Design review of a minibinder against a bacterial DUF4325 domain-containing protein

The starting design was a 73-residue minibinder that sat with its third and fourth helices against the target, a bacterial DUF4325 domain-containing protein. All structures and binding effects described here were computed, and none was measured.

Target sequence: MSYTIDLELYRTKGAKIFTGRDRGREVRIACKIDSVAEQYDKIDIIIPSDLFSINPSFFEELFINVVKKYKEDKFYEKFNFMNKGEYPYEKPLKEAIKRILRENTALD

Starting binder sequence: MNDDEAYKRAKRLFEDPNPTEKDVDEVAELIKNLPLYMLLGILEHGDEVEYKYGLTDSHKKFEDKVDEYINKN

Structure prediction before any mutation:
């Protein structure tokens, strides 16, 4: 059973980038990803086709709770990314997951 | 100033923990006519610096200027 989170619904009109911790936090709350992840075995994340960039801080704030809860392997089993475009989102996503799982060591 | 010099200067301004209004205005001038890949590189650098040094609030002003320019053009 799956649920779809379409990031197109959460970008500012005309925006070509997803940047900023504040924006990632706003989207996390608006799309209810933390509760959705508890209710559904699979979550489909749709990446819009016309993006220029998604930075690691955006993904970090969006996924911080689910990555901490499920860890890397289970997170990837649970979340399926459907890229409508060509933006290579995998690199900033991997960096974000690394940051979340090493949060205390980065400060230490 | 050529594009490489403007790019490097903009990245250095993102490293400043206490940006002034003049610094923010300088970023807005430096990014004019820079190609998209340099604008994205400036944002990537700022994101890395913010993470490494905890500069979240100081960087938002610079990030907003670059975001506005990218989204208008």
């Amino acid at each position: 059973m799956s649920y779809t989170i379409d990031l197109e619904l959460y970008r500012t009109k005309g925006a070509k980038i997803f940047t900023g911790r504040d924006r990632g936090r706003e989207v996390r709350i608006a799309c209810k990803i933390d509760s959705v992840a508890e209710q559904y075995d699979k979550i489909d994340i749709i990446i819009p086709s016309d993006l220029f960039s998604i930075n690691p801080s955006f993904f970090e704030e969006l996924f911080i709770n689910v990555v901490k809860k499920y860890k890397e392997d289970k997170f990837y089993e649970k979340f399926n990314f459907m890229n409508k475009g060509e933006y290579p989102y995998e690199k900033p996503l991997k960096e974000a997951i690394k940051r979340i799982l090493r949060e205390n060591t980065a400060l230490d | 100033m050529n594009d490489d010099e403007a790019y490097k200067r903009a990245k250095r301004l993102f490293e400043d923990p206490n940006p002034t209004e003049k610094d923010v205005d300088e970023v807005a001038e430096l990014i004019k006519n820079l190609p998209l890949y340099m604008l994205l590189g400036i944002l990537e650098h700022g994101d890395e610096v913010e993470y490494k040094y905890g500069l979240t609030d100081s960087h938002k002003k610079f990030e907003d200027k670059v975001d506005e320019y990218i989204n208008k053009n």

On binder helix 3, L36 and L40 rested on target F52, D47 lay beside the target helix carrying P56 and S57, E50 paired with target R21, and Y51 leaned on target R99. On helix 4, D67, I70 and N71 followed the target loop from A15 to T19. Below, residues belong to the binder unless marked as the target's.

1. The first step was D47→V in helix 3. The aspartate touched target N55 and P56, hydrogen-bonded to the backbone and side chain of target S57, and formed a salt bridge with target R99. On this prediction, the mutation made binding far weaker. The variant could not be placed reliably, probably because valine offered neither the charge nor the acceptor oxygens for that network.

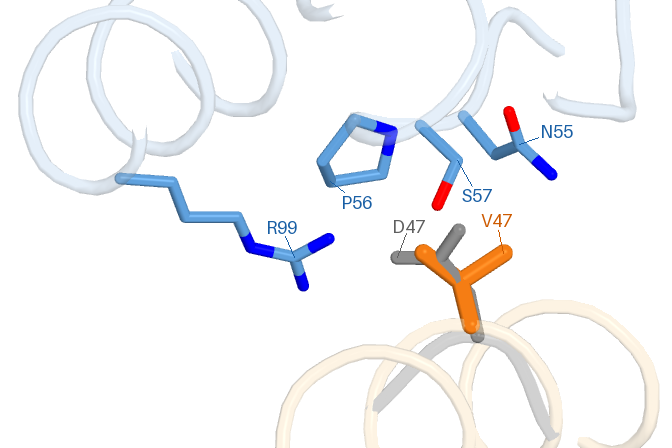
D47→V laid onto the earlier pose, with the old side chain gray, the new one orange, and target N55, P56, S57 and R99 blue. These views use one predicted model apiece and draw its polar contacts as dashes; the discussion ignores those that don't recur across predictions.

2. L43→Y enlarged a helix 3 leucine that only grazed target I17 and T19. With it, the binder likely ranked far below the working design, still the starting sequence. No dependable complex emerged, suggesting too little room for a phenol ring beside this loop.

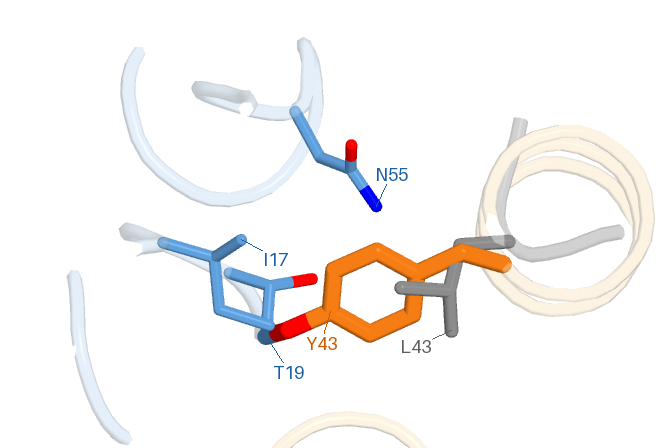
L43→Y with target I17, T19 and N55.

3. N71→K replaced a helix 4 asparagine that lay against target A15 and hydrogen-bonded to the backbone of target K16. The target was predicted to find this variant a looser partner. Lysine reached target G14 but lost the hydrogen bond, while D67 lost its bond to target T19 and I70 shifted from target I17 to K16. The short amide probably helped align the helix with the loop.

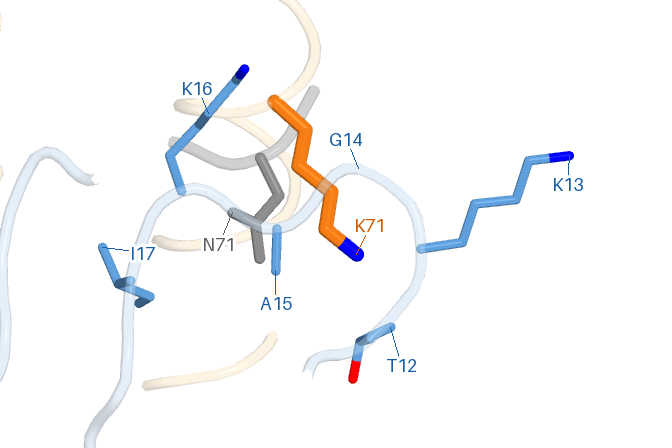
N71→K with the target stretch from T12 to I17.

4. E63→R reversed a helix 4 charge at the fringe of target T19, G20 and N55. Once it was made, binding was likely to be better, and the variant became the working design. Arginine formed a salt bridge with target D22, so trading an acid for a base near that carboxylate plausibly helped. Hydrogen bonds also appeared from the L43 backbone to target N55 and from E50 to the target R21 backbone, although E50 now lay near the like charge of target D22.

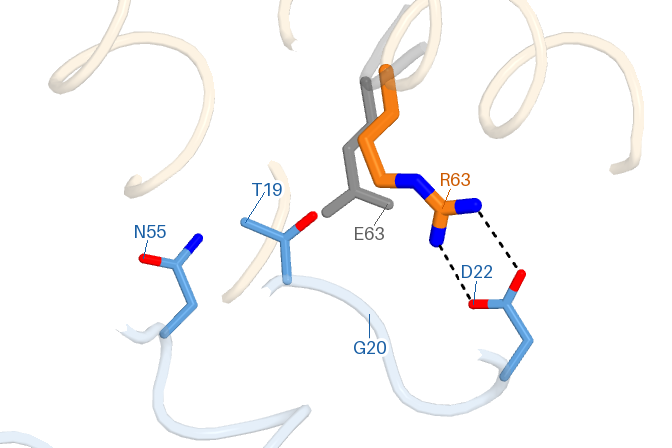
E63→R with target T19, G20, D22 and N55.

5. E50→F removed the helix 3 glutamate near target D22, which touched target G20 and R21 and hydrogen-bonded to target S57 and the R21 backbone. As modelled, it made binding far weaker. No credible pose remained, so those polar contacts apparently mattered more than any relief from repulsion.

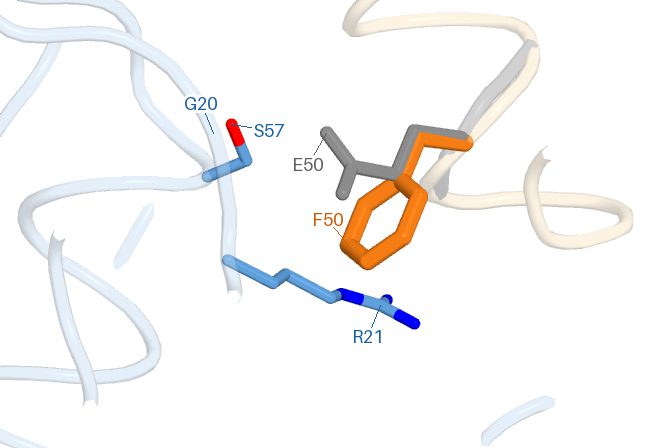
E50→F laid onto the earlier pose, with target G20, R21 and S57.

6. E48→K/H59→Q/D64→S changed residues on helices 3 and 4 that had no lasting contact with the target. With these mutations, the binder likely ranked above the working design, and all were carried forward. The new side chains also stayed clear of the target, but K60 took over the bridge to target D22 from R63. E50 no longer crowded that acid, and its backbone bonded to target R21, while L43 lost its bond to target N55. Reduced negative charge may have helped, but no mutation could be credited alone.

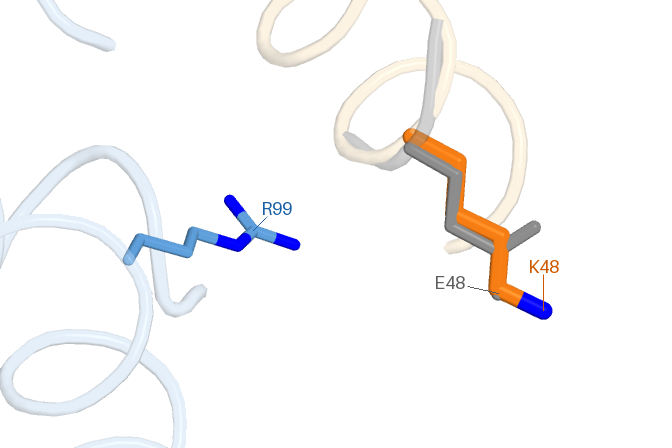
E48→K with target R99.

7. Y51→E put an acid in place of the helix 3 ring lying against target R99. The target was expected to find this a far looser partner. Despite the possibility of a salt bridge, the binder found no convincing placement. A broad ring against the arginine probably mattered more than an opposite charge.

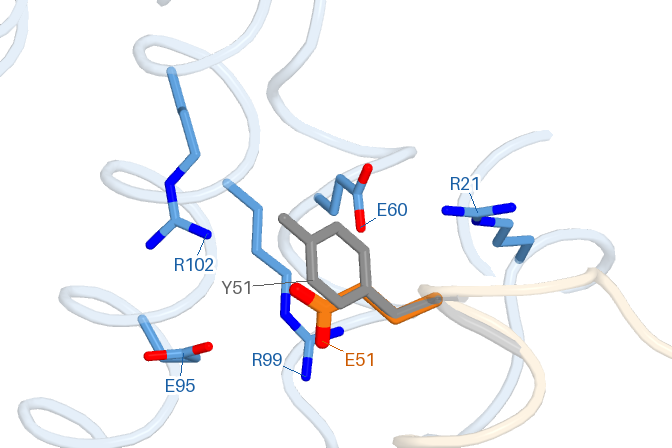
Y51→E laid onto the earlier pose, with target R21, E60, E95, R99 and R102.

8. Y51→F removed just the hydroxyl from the same ring beside target R99. Binding was likely to be comparable, and the working design kept tyrosine. Phenylalanine preserved the contact, suggesting that the ring did the useful work.

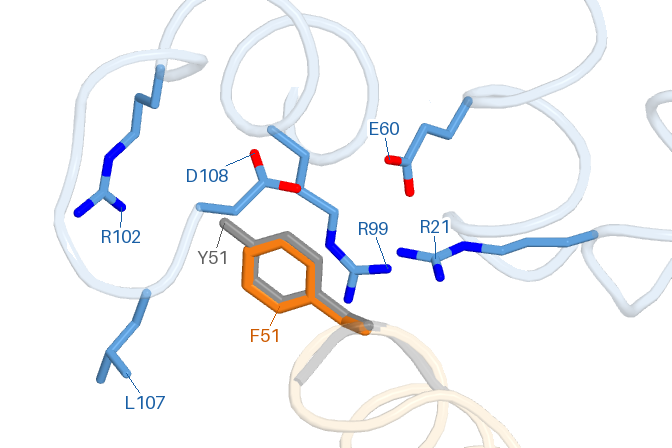
Y51→F with target R21, E60, R99 and R102.

9. N73→Q lengthened the binder's C-terminal residue, which brushed target F52. On this prediction, it made binding little different, and it was not kept. Glutamine settled more fully against target F52, but a contact from a presumably mobile chain end may have been worth little.

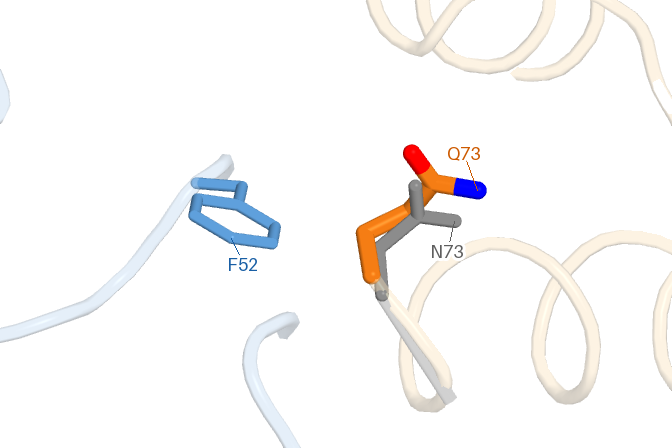
N73→Q with target F52.

10. N2→S/R63→M/D67→E changed a loop residue outside the interface, the arginine skimming target T19, G20 and R21, and a helix 4 aspartate against target I17. The resulting binder likely ranked far below the working design. S2 and M63 made no steady contact, E67 touched target I17 and T19, and L43 closed onto target I17, T19 and N55. E50 lost its contact with target G20 and the bond from its own backbone to target R21. That loosening, or the lost positive charge, may have been responsible, but the mutations were not separated.

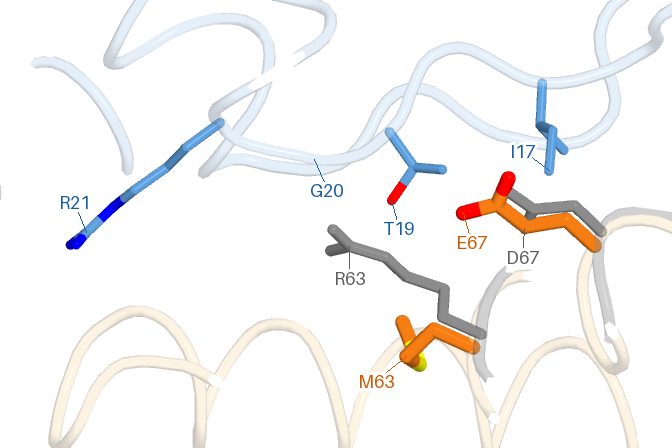
D67→E and R63→M with target I17, T19, G20 and R21.

11. L36→M/D47→N/I70→Y altered a leucine on target F52, the aspartate linking target S57 and R99, and an isoleucine touching target I17 and F52. The target was predicted to find this a far looser partner. The model gave no trustworthy arrangement. Neutralizing D47 was a plausible cause, though either hydrophobic position could have contributed.

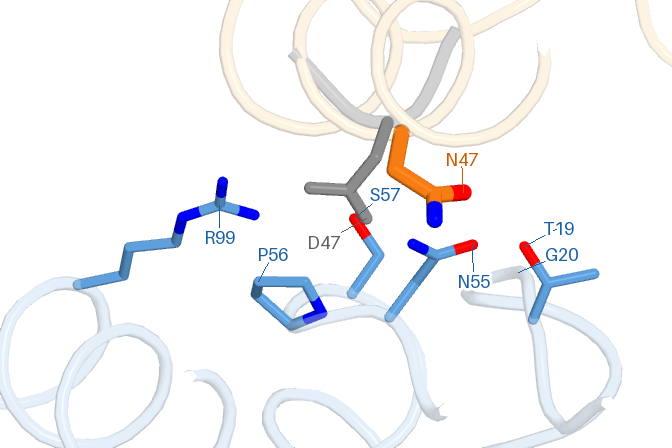
D47→N laid onto the earlier pose, with target N55, P56, S57 and R99.

12. L40→K introduced a charge where helix 3 met target F52. With that change made, binding was likely to be much poorer. The binder no longer had a well-defined position, consistent with the cost of burying an ammonium group in a hydrophobic contact.

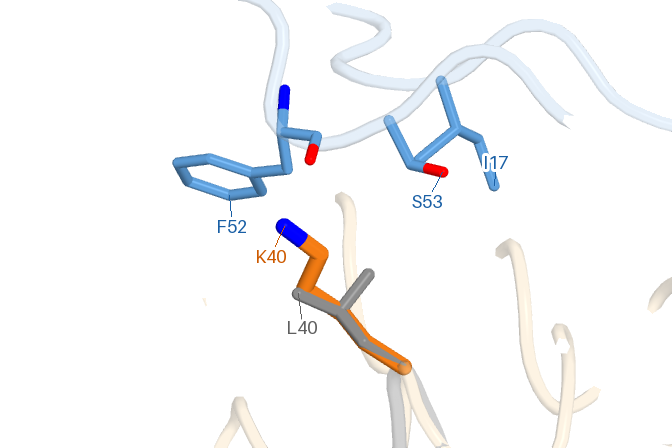
L40→K laid onto the earlier pose, with target I17, F52 and S53.

13. K52→E reversed a helix 3 charge that had no regular partner on the target. As computed, it left binding about the same, and it was not adopted. Glutamate found no partner either, so charge here seemed to matter little.

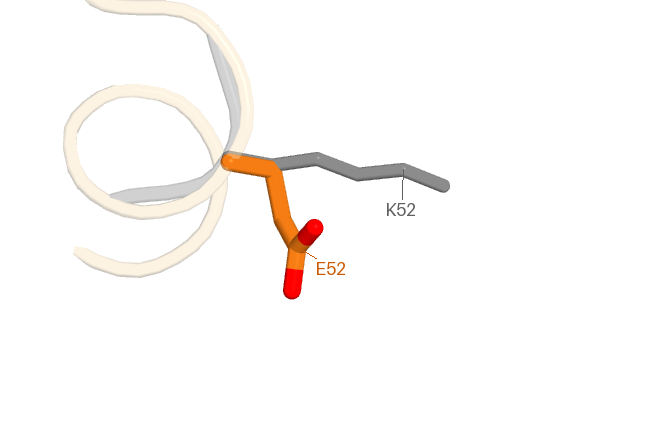
K52→E, with no target residue close enough to be drawn.

14. L40→S/Y51→W/R63→W shrank the leucine on target F52, enlarged the ring on target R99, and replaced the arginine bordering target T19 to R21. With these mutations, the binder likely ranked far below the working design. W51 still met target R99 and W63 reached target T19, but S40 only glanced off target F52 and S53. E50 lost its contact with target G20 and its hydrogen bonds to target R21. Thinner packing and lost polar contacts could both have hurt, and no single mutation could be blamed.

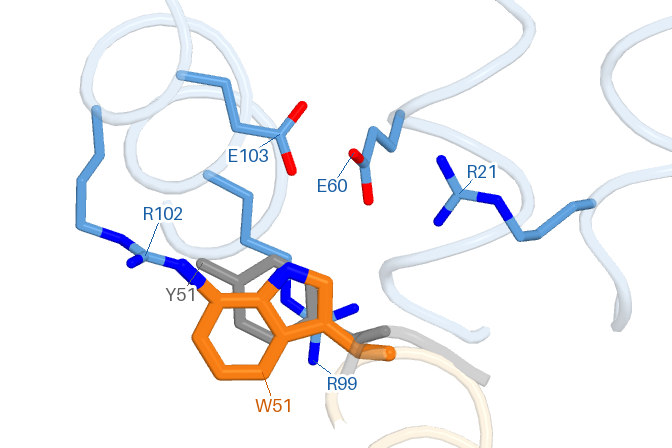
Y51→W with target R21, E60, R99, R102 and E103.

15. I70→L moved the branch point of the helix 4 side chain touching target I17 and F52. The target was expected to find this a looser partner. Leucine kept target I17 but lost F52, and L43 replaced D67 against target I17. Since the two isomers are similarly hydrophobic, shape probably made the difference.

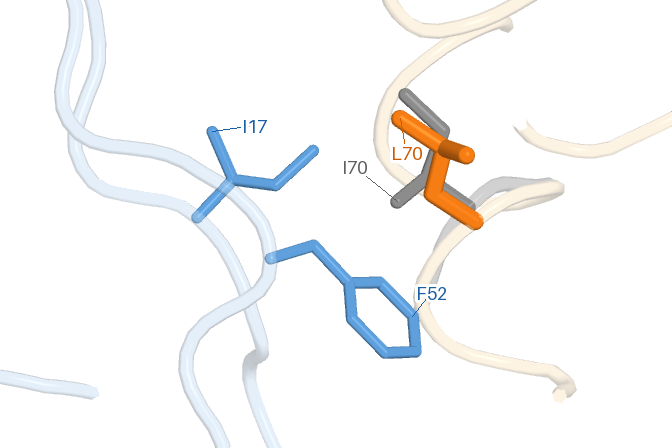
I70→L with target I17 and F52.

16. D67→S shortened and neutralized the helix 4 residue lying against target I17. Binding was likely to be better, and the mutation entered the working design. Serine made only light contact with target I17 and T19, while L43 nestled against target I17, T19 and N55. Removing a carboxylate from beside a hydrophobic side chain may have eased the fit. L43 had gained the same contacts in step 10, so they alone did not ensure improvement.

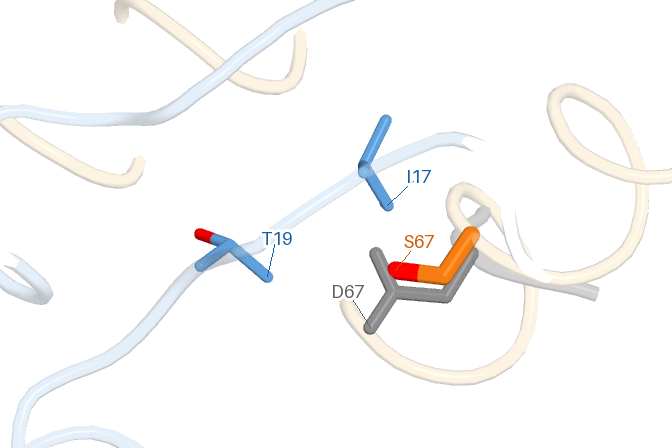
D67→S with target I17 and T19.

17. Y51→F was repeated in the new working design, where the tyrosine rested on target R99 and its backbone bonded to target R21. On this prediction, it made no real difference to binding, and tyrosine stayed. Phenylalanine retained both interactions and also touched target L107, again suggesting that the hydroxyl was dispensable.

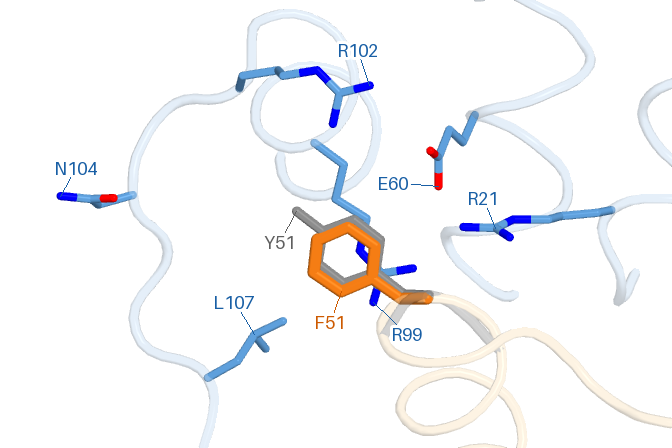
Y51→F with target R21, R99, R102 and L107.

18. D47→L placed a nonpolar side chain of similar shape where aspartate engaged target N55, P56, S57 and R99. With it, the binder likely ranked far below the working design. As with valine, no reliable pose emerged, which pointed to a need for the carboxylate itself.

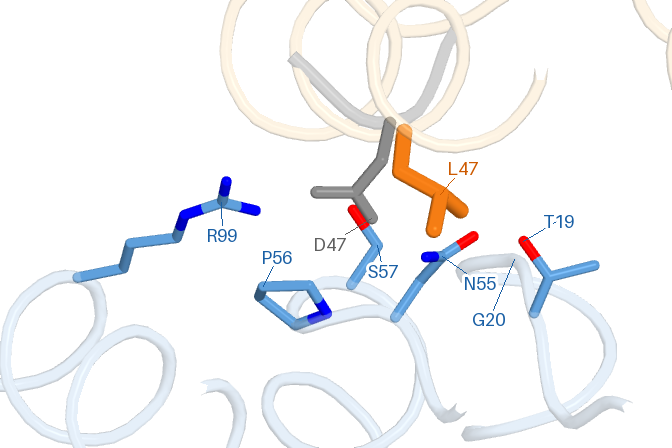
D47→L laid onto the earlier pose, with target N55, P56, S57 and R99.

19. L36→Y swapped a helix 3 leucine on target F52 for an aromatic residue. The target was predicted to find this a far looser partner. Tyrosine still met target F52, but L43 lost its packing with target I17, T19 and N55. The larger ring may have propped the helix away from the surface.

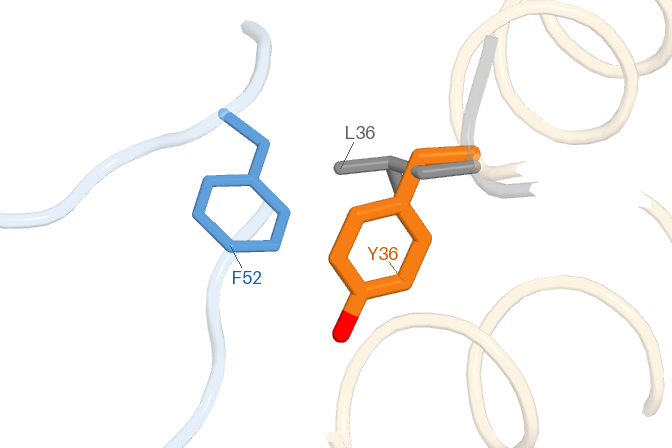
L36→Y with target F52.

The best design was the one reached in step 16, carrying E48→K/H59→Q/E63→R/D64→S/D67→S. It was predicted to bind far better than the start, and its interface was modelled with confidence.

Final binder sequence: MNDDEAYKRAKRLFEDPNPTEKDVDEVAELIKNLPLYMLLGILEHGDKVEYKYGLTDSQKKFRSKVSEYINKN

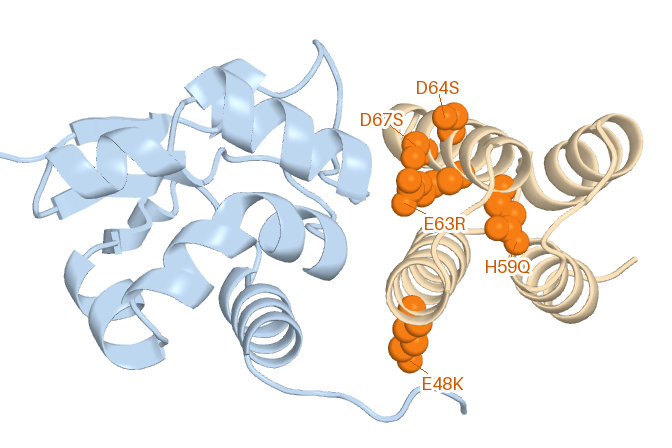
The whole final complex, with the target pale blue, the binder pale orange, and side chains that differ from the start as orange spheres.

The predictions favored a polar core on helix 3: aspartate at 47 to join target S57 and R99, glutamate at 50 beside target G20 and R21, and tyrosine or phenylalanine at 51 against target R99. Next to it they favored leucines at 36 and 40 on target F52, and at 43 against target I17, T19 and N55. On helix 4, they preferred isoleucine at 70 on target I17, asparagine at 71 for the target K16 backbone, a small neutral residue at 67, and a base within reach of target D22, supplied first by R63 and later by K60.

They disfavored hydrophobic replacements at 47 or 50, an acid at 51, lysine at 40 or 71, tyrosine at 36 or 43, and even leucine at 70. Positions 52 and 73 tolerated the changes tried. Overall, the predictions favored preserving the central hydrogen bonds and aliphatic packing while removing negative charge from around them.